The target is a DUF922 domain-containing protein from an unclassified Hymenobacter.

Target sequence: MAALTSANIDVQVGCKDFVFSSQVQAVFMPTESWVREATKASPELLRHEQLHFDITELYARRMRQKLSQTQFDCQHLQPKFQNLTKAMFSEWQREEARYDQATNHGLNKPQQQLWETQVQQKLAQLEQFALAQ

Starting nanobody, numbered sequentially along the chain: EVQLVESGGGLVQAGESLRLSCAASGSLSGLLLVGWYRQPPGKQREGVAAITRNGDLNYAESVKGRFAISKANAKNTVYLQMNSLRPEDTAVYYCKVDLALDAYWGQGTQVTVSS

This is the structural model for those sequences.
Amino acid sequence: MAALTSANIDVQVGCKDFVFSSQVQAVFMPTESWVREATKASPELLRHEQLHFDITELYARRMRQKLSQTQFDCQHLQPKFQNLTKAMFSEWQREEARYDQATNHGLNKPQQQLWETQVQQKLAQLEQFALAQ
Amino acid sequence: EVQLVESGGGLVQAGESLRLSCAASGSLSGLLLVGWYRQPPGKQREGVAAITRNGDLNYAESVKGRFAISKANAKNTVYLQMNSLRPEDTAVYYCKVDLALDAYWGQGTQVTVSS
Repeated sequence: MAALTSANIDVQVGCKDFVFSSQVQAVFMPTESWVREATKASPELLRHEQLHFDITELYARRMRQKLSQTQFDCQHLQPKFQNLTKAMFSEWQREEARYDQATNHGLNKPQQQLWETQVQQKLAQLEQFALAQ
Repeated sequence: EVQLVESGGGLVQAGESLRLSCAASGSLSGLLLVGWYRQPPGKQREGVAAITRNGDLNYAESVKGRFAISKANAKNTVYLQMNSLRPEDTAVYYCKVDLALDAYWGQGTQVTVSS
């Protein structure tokens, strides 16, 4: 199930009265094919896929943090904004690749557990950047 | 990749109106905002108007009350209505699409306002 992941990071901006704002969300947009395969998947595969979403949320929190620390001009948004988002998306994609490689797509159980623990610790470190319930 | 086609420029008299169009083709995944910019003769490019994906509107002070930006989502097209044109509005007008990871410019359309 090599291309099963349907998680992504959605970014929006607002510029009311020249006041910049942003919203960053981890989103899950599965295909019908993905849903059919997920209902048949082993618990191990489902755990592996859940962590892909957790990593996506982690990088959404990191992006929210970075955006909160950076000033933006609504009339001259780029290239400053795209430089930030390109860097964060690159870091996210590299981490996703490391995860799959280290866990052999979830088949390496010790590595899977290690990654689950580390990602949960990193999420906790960025709890203040979680979206309100 | 995104391709942008501007249209609607031309030569008009002061006080007249023009409507510019910017039609986008290709993927607009990650769209943040669409803007109009202009480059007057011998000057740097400057922002004119912008509309965000969620509909927030922005205008340069020099065009407020005379220009209006709008969008037709079904056509992937953004418009700039330019009323009460002045000779100082003479410029090449560009549309720009800002995506989360990229930005694209149109090739520009000339607007000339004679006194």

All structures and binding effects described here came from computation rather than measurement.

The first step combined D98L and L99G in the nanobody's CDR3 and was predicted to destabilize the complex severely. Originally, D98 lay against target Q78, and the backbone of L99 hydrogen-bonded to that same glutamine. The variant could not be placed reliably on the target. Glycine may have loosened the loop, but the two replacements were not separated. The starting design remained the template, the running best on which each step was built.

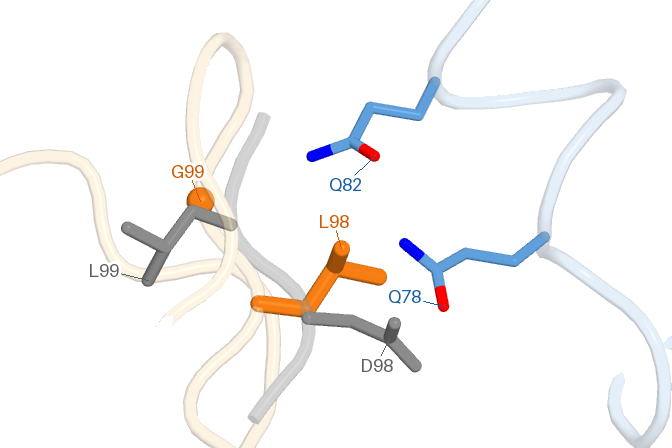
D98L and L99G near target Q78 and Q82, with old side chains in gray, new ones in orange and target residues in blue. Dashes in these pictures mark polar contacts in a single prediction; only those that persist from model to model count as bonds in the text.

Step 2 paired D98F with A100V, also in CDR3, and predicted binding was essentially unchanged. F98 reached target L77 as well as Q78. V100 kept alanine's backbone hydrogen bond to target T85 and added packing against V11, T85 and F89. Nearby, the backbone bond from binder L99 moved from target Q78 to Q82, and binder L101 lost touch with T85. Gains and losses may have cancelled, and the pair was not kept.

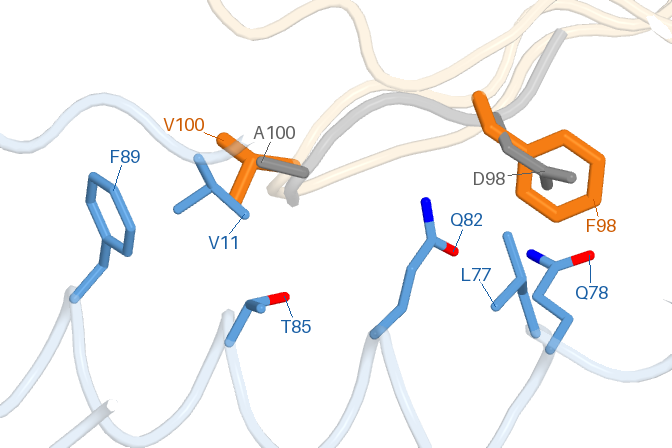
A100V and D98F with target V11, L77, Q78, Q82, T85 and F89.

In step 3, L32Y in CDR1 together with D98E made the modelled interface deteriorate sharply. Binder L32 had rested on a hydrophobic patch of target V11, V13 and F81, while D98 touched Q78. No dependable binding mode emerged with the two longer side chains. Crowding was plausible, though neither replacement could be blamed individually, and both were dropped.

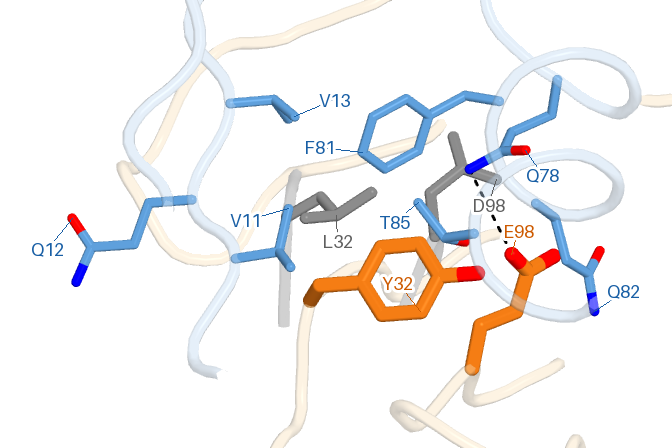
L32Y and D98E with target V11, Q12, V13, Q78, F81, Q82 and T85.

Step 4, L32T alone, was predicted to be strongly deleterious and was discarded. The model no longer settled on a convincing complex. Threonine is shorter and more polar than leucine, so it probably covered target V11, V13 and F81 poorly. With the tyrosine result, this suggested that the patch suits a medium-sized hydrophobic side chain.

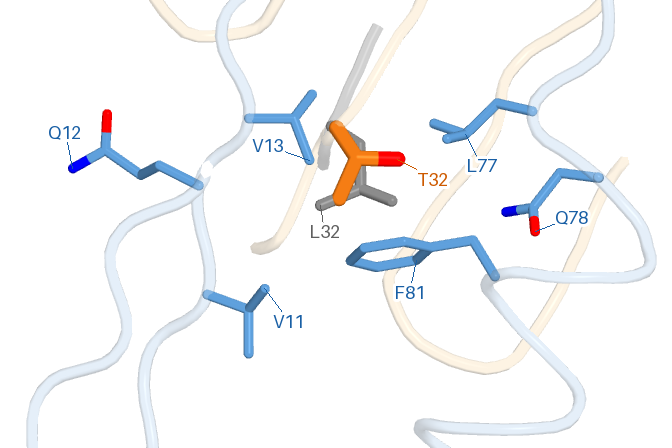
L32T overlaid on the template's pose, with target V11, V13, F81 and their neighbors.

With A100Y in step 5, predicted binding was greatly reduced. The alanine's backbone bond to target T85 gave way to an uncertain placement of the whole nanobody. Since valine had fitted here, the space beside target V11, T85 and F89 was probably too tight for a large ring. The template stayed as it was.

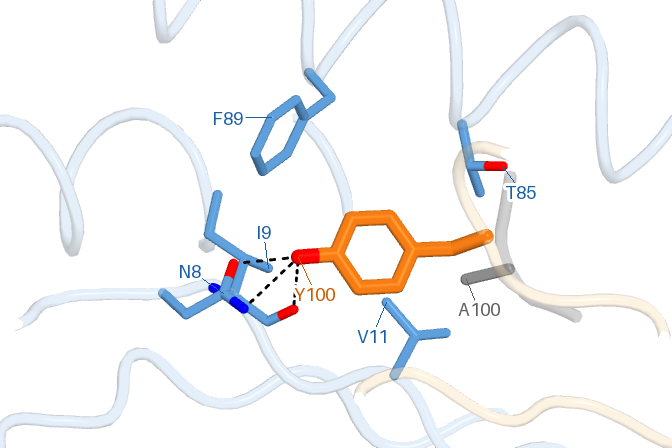
A100Y with target N8, I9, V11, T85 and F89.

Step 6 combined L33M in CDR1 with A100V, and the modelled interface improved. Binder L33 had packed against target L77, whereas M33 only grazed C74 and L77. V100 again kept the backbone bond to T85 while contacting V11, T85 and F89. Binder D98 gained a hydrogen bond to target Q78 as L99 lost its own. Valine's extra hydrophobic contact was a plausible contributor, but it was never tried alone. Both replacements entered the template.

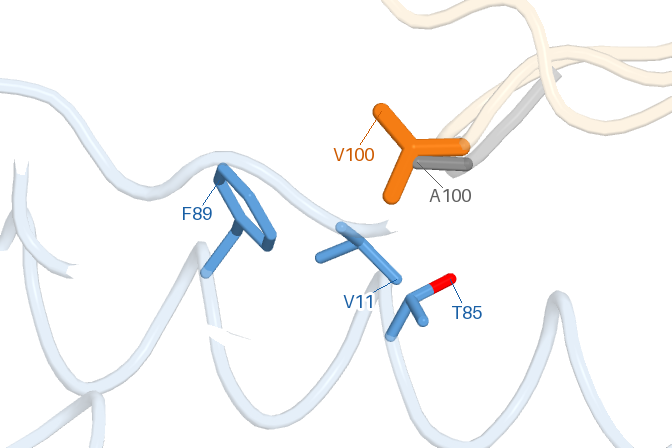
A100V with target V11, T85 and F89.

N58S in CDR2, step 7, was predicted to stabilize the complex substantially. The asparagine had hydrogen-bonded to the backbone of target C15 and touched C15 and F18. Serine bonded to the backbone of C15, D17 and F18, and packed against the latter two. Its short side chain presumably let the hydroxyl nestle where the target strand turns into a loop. Elsewhere, binder Y37 gained a bond to the backbone of target Q75, and binder L32 and M33 reached Q12 and C15 respectively, although the D98 bond to Q78 disappeared. S58 was carried forward.

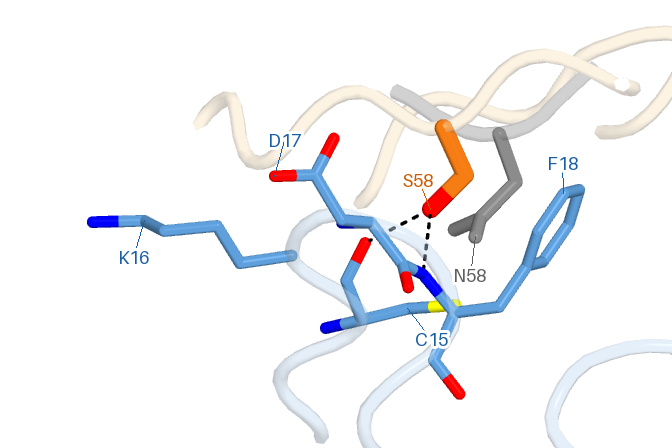
N58S with target C15, K16, D17 and F18.

Step 8 introduced D56N in CDR2 and L101P in CDR3, a pair predicted to be highly deleterious. Binder D56 had bonded to the backbone of target C15 and lain against C15 and K16, while L101 covered T85, K86 and F89 on a target helix. The variant yielded no trustworthy complex and was set aside. Losing the negative charge near K16 could have mattered, as could proline's constraint on the loop.

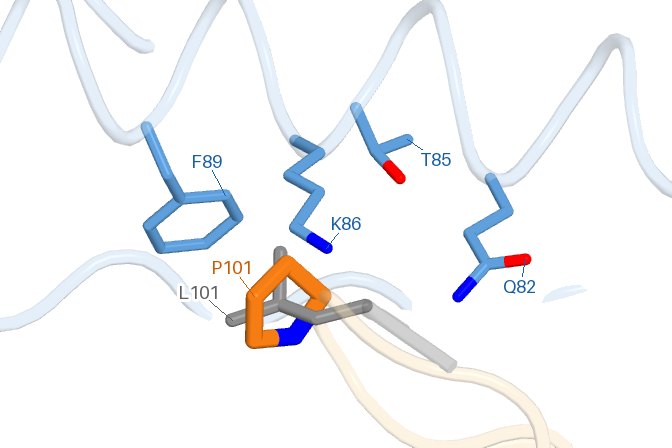
L101P with target Q82, T85, K86 and F89.

After L99Y and D102I in step 9, the modelled interface deteriorated markedly. In the template, the backbone of binder L99 bonded to target Q82, and D102 formed a salt bridge with K86. Y99 made no consistent contact, and I102 merely brushed Q82. Binder M33 and D98 also lost their packing on target C15 and L77, though R53 gained a bond to the V11 backbone. CDR3 seemed to have given up polar contacts for little in return, and neither replacement was retained.

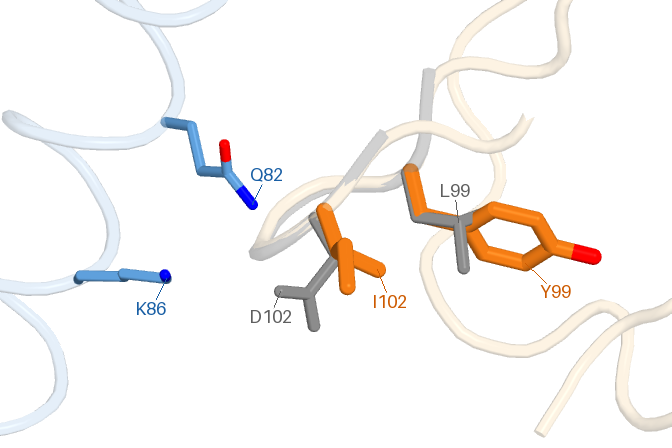
D102I and L99Y with target Q82 and K86.

Step 10 joined Y59F in CDR2 with L101Y, and predicted binding was reduced. Binder position 59 only skimmed target F18 with either ring. Y101 kept leucine's contacts with target K86 and F89 but lost T85. Binder L99 gained a backbone bond to target Q78, and M33 lost contact with C15. The poorer coverage of the helix made L101Y the likelier cause, though this step alone could not establish that. The template was unchanged.

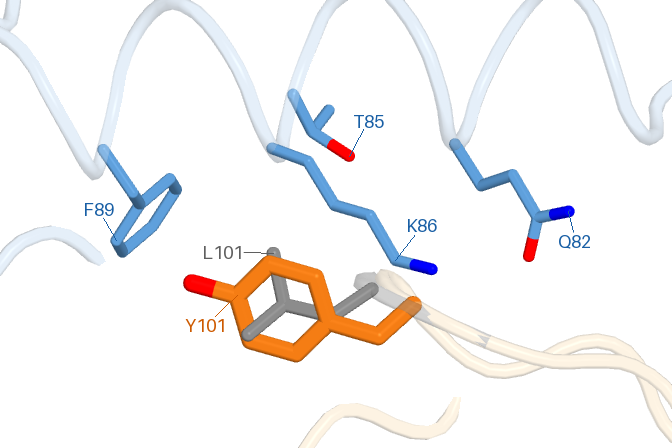
L101Y with target Q82, T85, K86 and F89.

D56W, in step 11, was predicted to destabilize the complex greatly and was rejected. The aspartate had bonded to the backbone of target C15 and sat beside K16, but with tryptophan no credible pose was found. A bulky ring probably suited this polar spot badly. Both variants tried here also removed the negative charge, so that may have counted too.

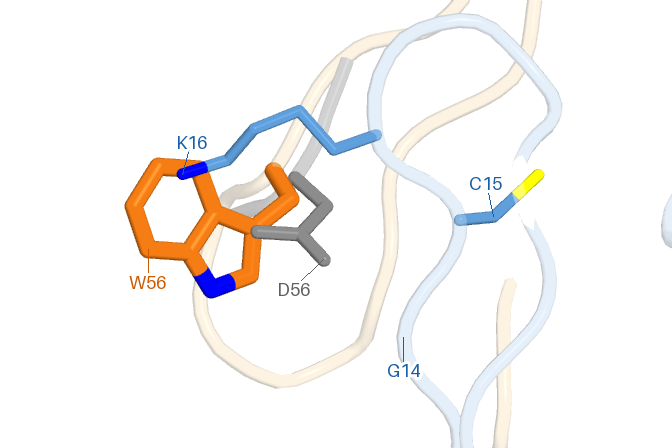
D56W overlaid on the template's pose, with target G14, C15 and K16.

Step 12 brought L101F and D102G into CDR3, and predicted binding was improved. Phenylalanine covered target T85, K86 and F89, just as leucine had. G102 gave up the salt bridge to K86 but made a backbone hydrogen bond to target Q78, as did binder L99. Binder M33 and V100 lost their packing on C15 and V11 respectively. Glycine may have let the loop settle against Q78, and a ring without tyrosine's hydroxyl may have suited the helix, but the credit could not be divided. Both joined the template.

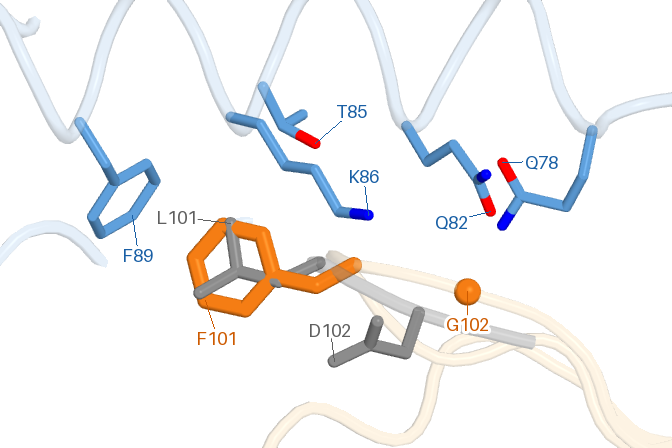
L101F and D102G with target Q78, Q82, T85, K86 and F89.

The combination of S58R and G102N in step 13 made the modelled interface deteriorate drastically. Binder S58 had bonded to the backbone of target C15, D17 and F18, and G102 to Q78, whereas the variant had no well-defined placement. Arginine was probably too long for serine's niche, and asparagine may have restricted CDR3. Neither was kept.

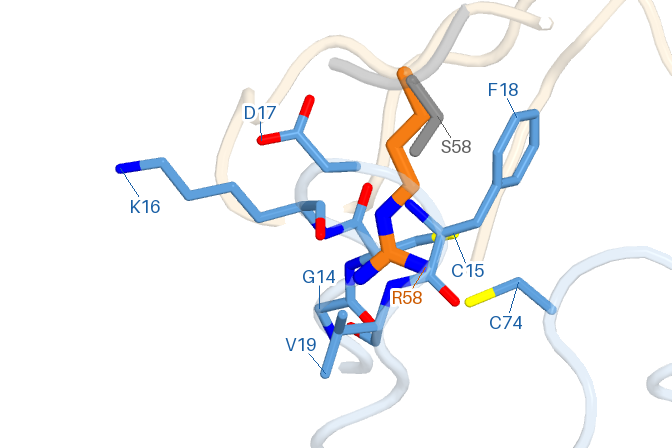
S58R overlaid on the template's pose, with target C15, D17, F18 and surrounding residues.

Step 14, R53N in CDR2, was predicted to be deleterious. The arginine had formed a salt bridge with target D10 and packed on Q12. Asparagine kept the Q12 contact and bonded to the backbone of V11 and V13, while binder T52 and N54 also gained bonds to V13. However, the salt bridge vanished, along with the backbone pairing of binder L57 with target D17 and the contact of binder L32 with Q12. The new bonds apparently did not compensate, so R53 stayed.

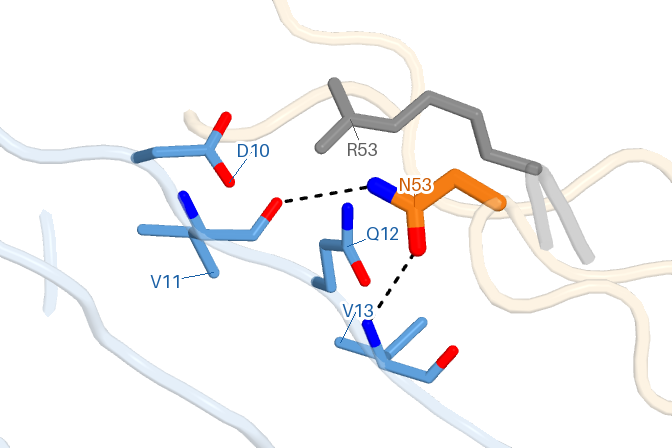
R53N with target D10, V11, Q12 and V13.

Y59F on its own, step 15, was predicted to be neutral and was not adopted. Either ring made only glancing contact with target F18, so the hydroxyl seemed to matter little. This pointed more firmly to L101Y as the source of the loss in step 10.

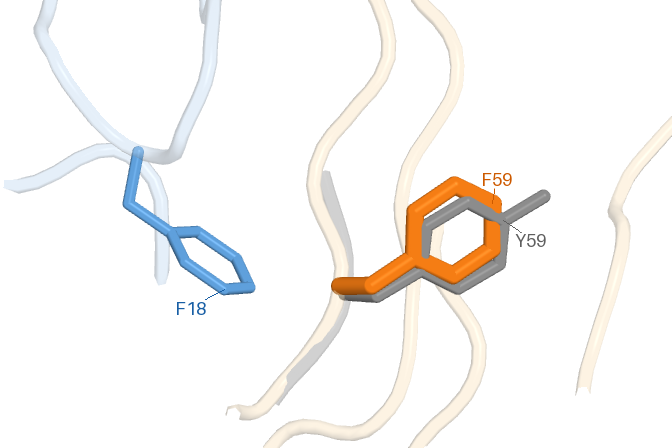
Y59F with target F18.

The best design overall came from step 12 and carried L33M, N58S, A100V, L101F and D102G. Its modelled interface was confidently placed, and its predicted binding was greatly improved over the start.

Final sequence: EVQLVESGGGLVQAGESLRLSCAASGSLSGLLMVGWYRQPPGKQREGVAAITRNGDLSYAESVKGRFAISKANAKNTVYLQMNSLRPEDTAVYYCKVDLVFGAYWGQGTQVTVSS

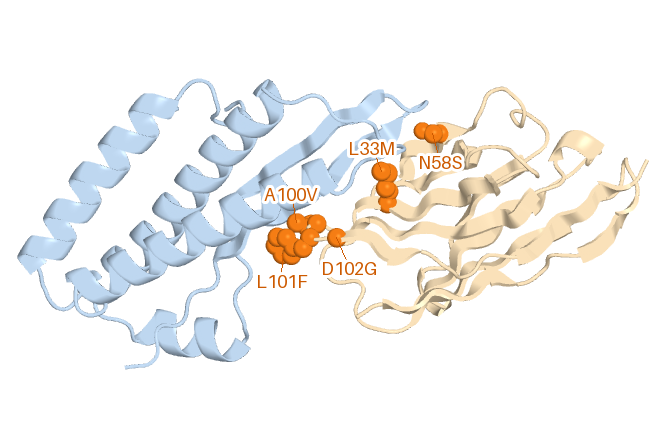
The final complex, with the target in pale blue, the nanobody in pale orange and side chains that differ from the start as orange spheres.

Along the target's D10 to F18 stretch, the predictions favored a polar CDR2: arginine at binder position 53 to pair with D10, aspartate at 56 beside C15 and K16, and above all a small serine at 58 to bond with the exposed backbone. They favored leucine at binder 32 on the V11, V13 and F81 patch, with methionine accommodated at 33 near C74 and L77.

Against the target's Q78 to F89 region, they favored a compact hydrophobic residue such as valine at binder 100, and phenylalanine at 101 paired with glycine at 102. L99 was best left in place, its backbone bonding to target Q78. The choices to avoid were threonine at binder 32, large rings at 56 and 100, asparagine at 53 and probably tyrosine at 101. Tyrosine at 32, glycine or tyrosine at 99, arginine at 58 and proline at 101 were also disfavored, though only ever seen alongside a second replacement.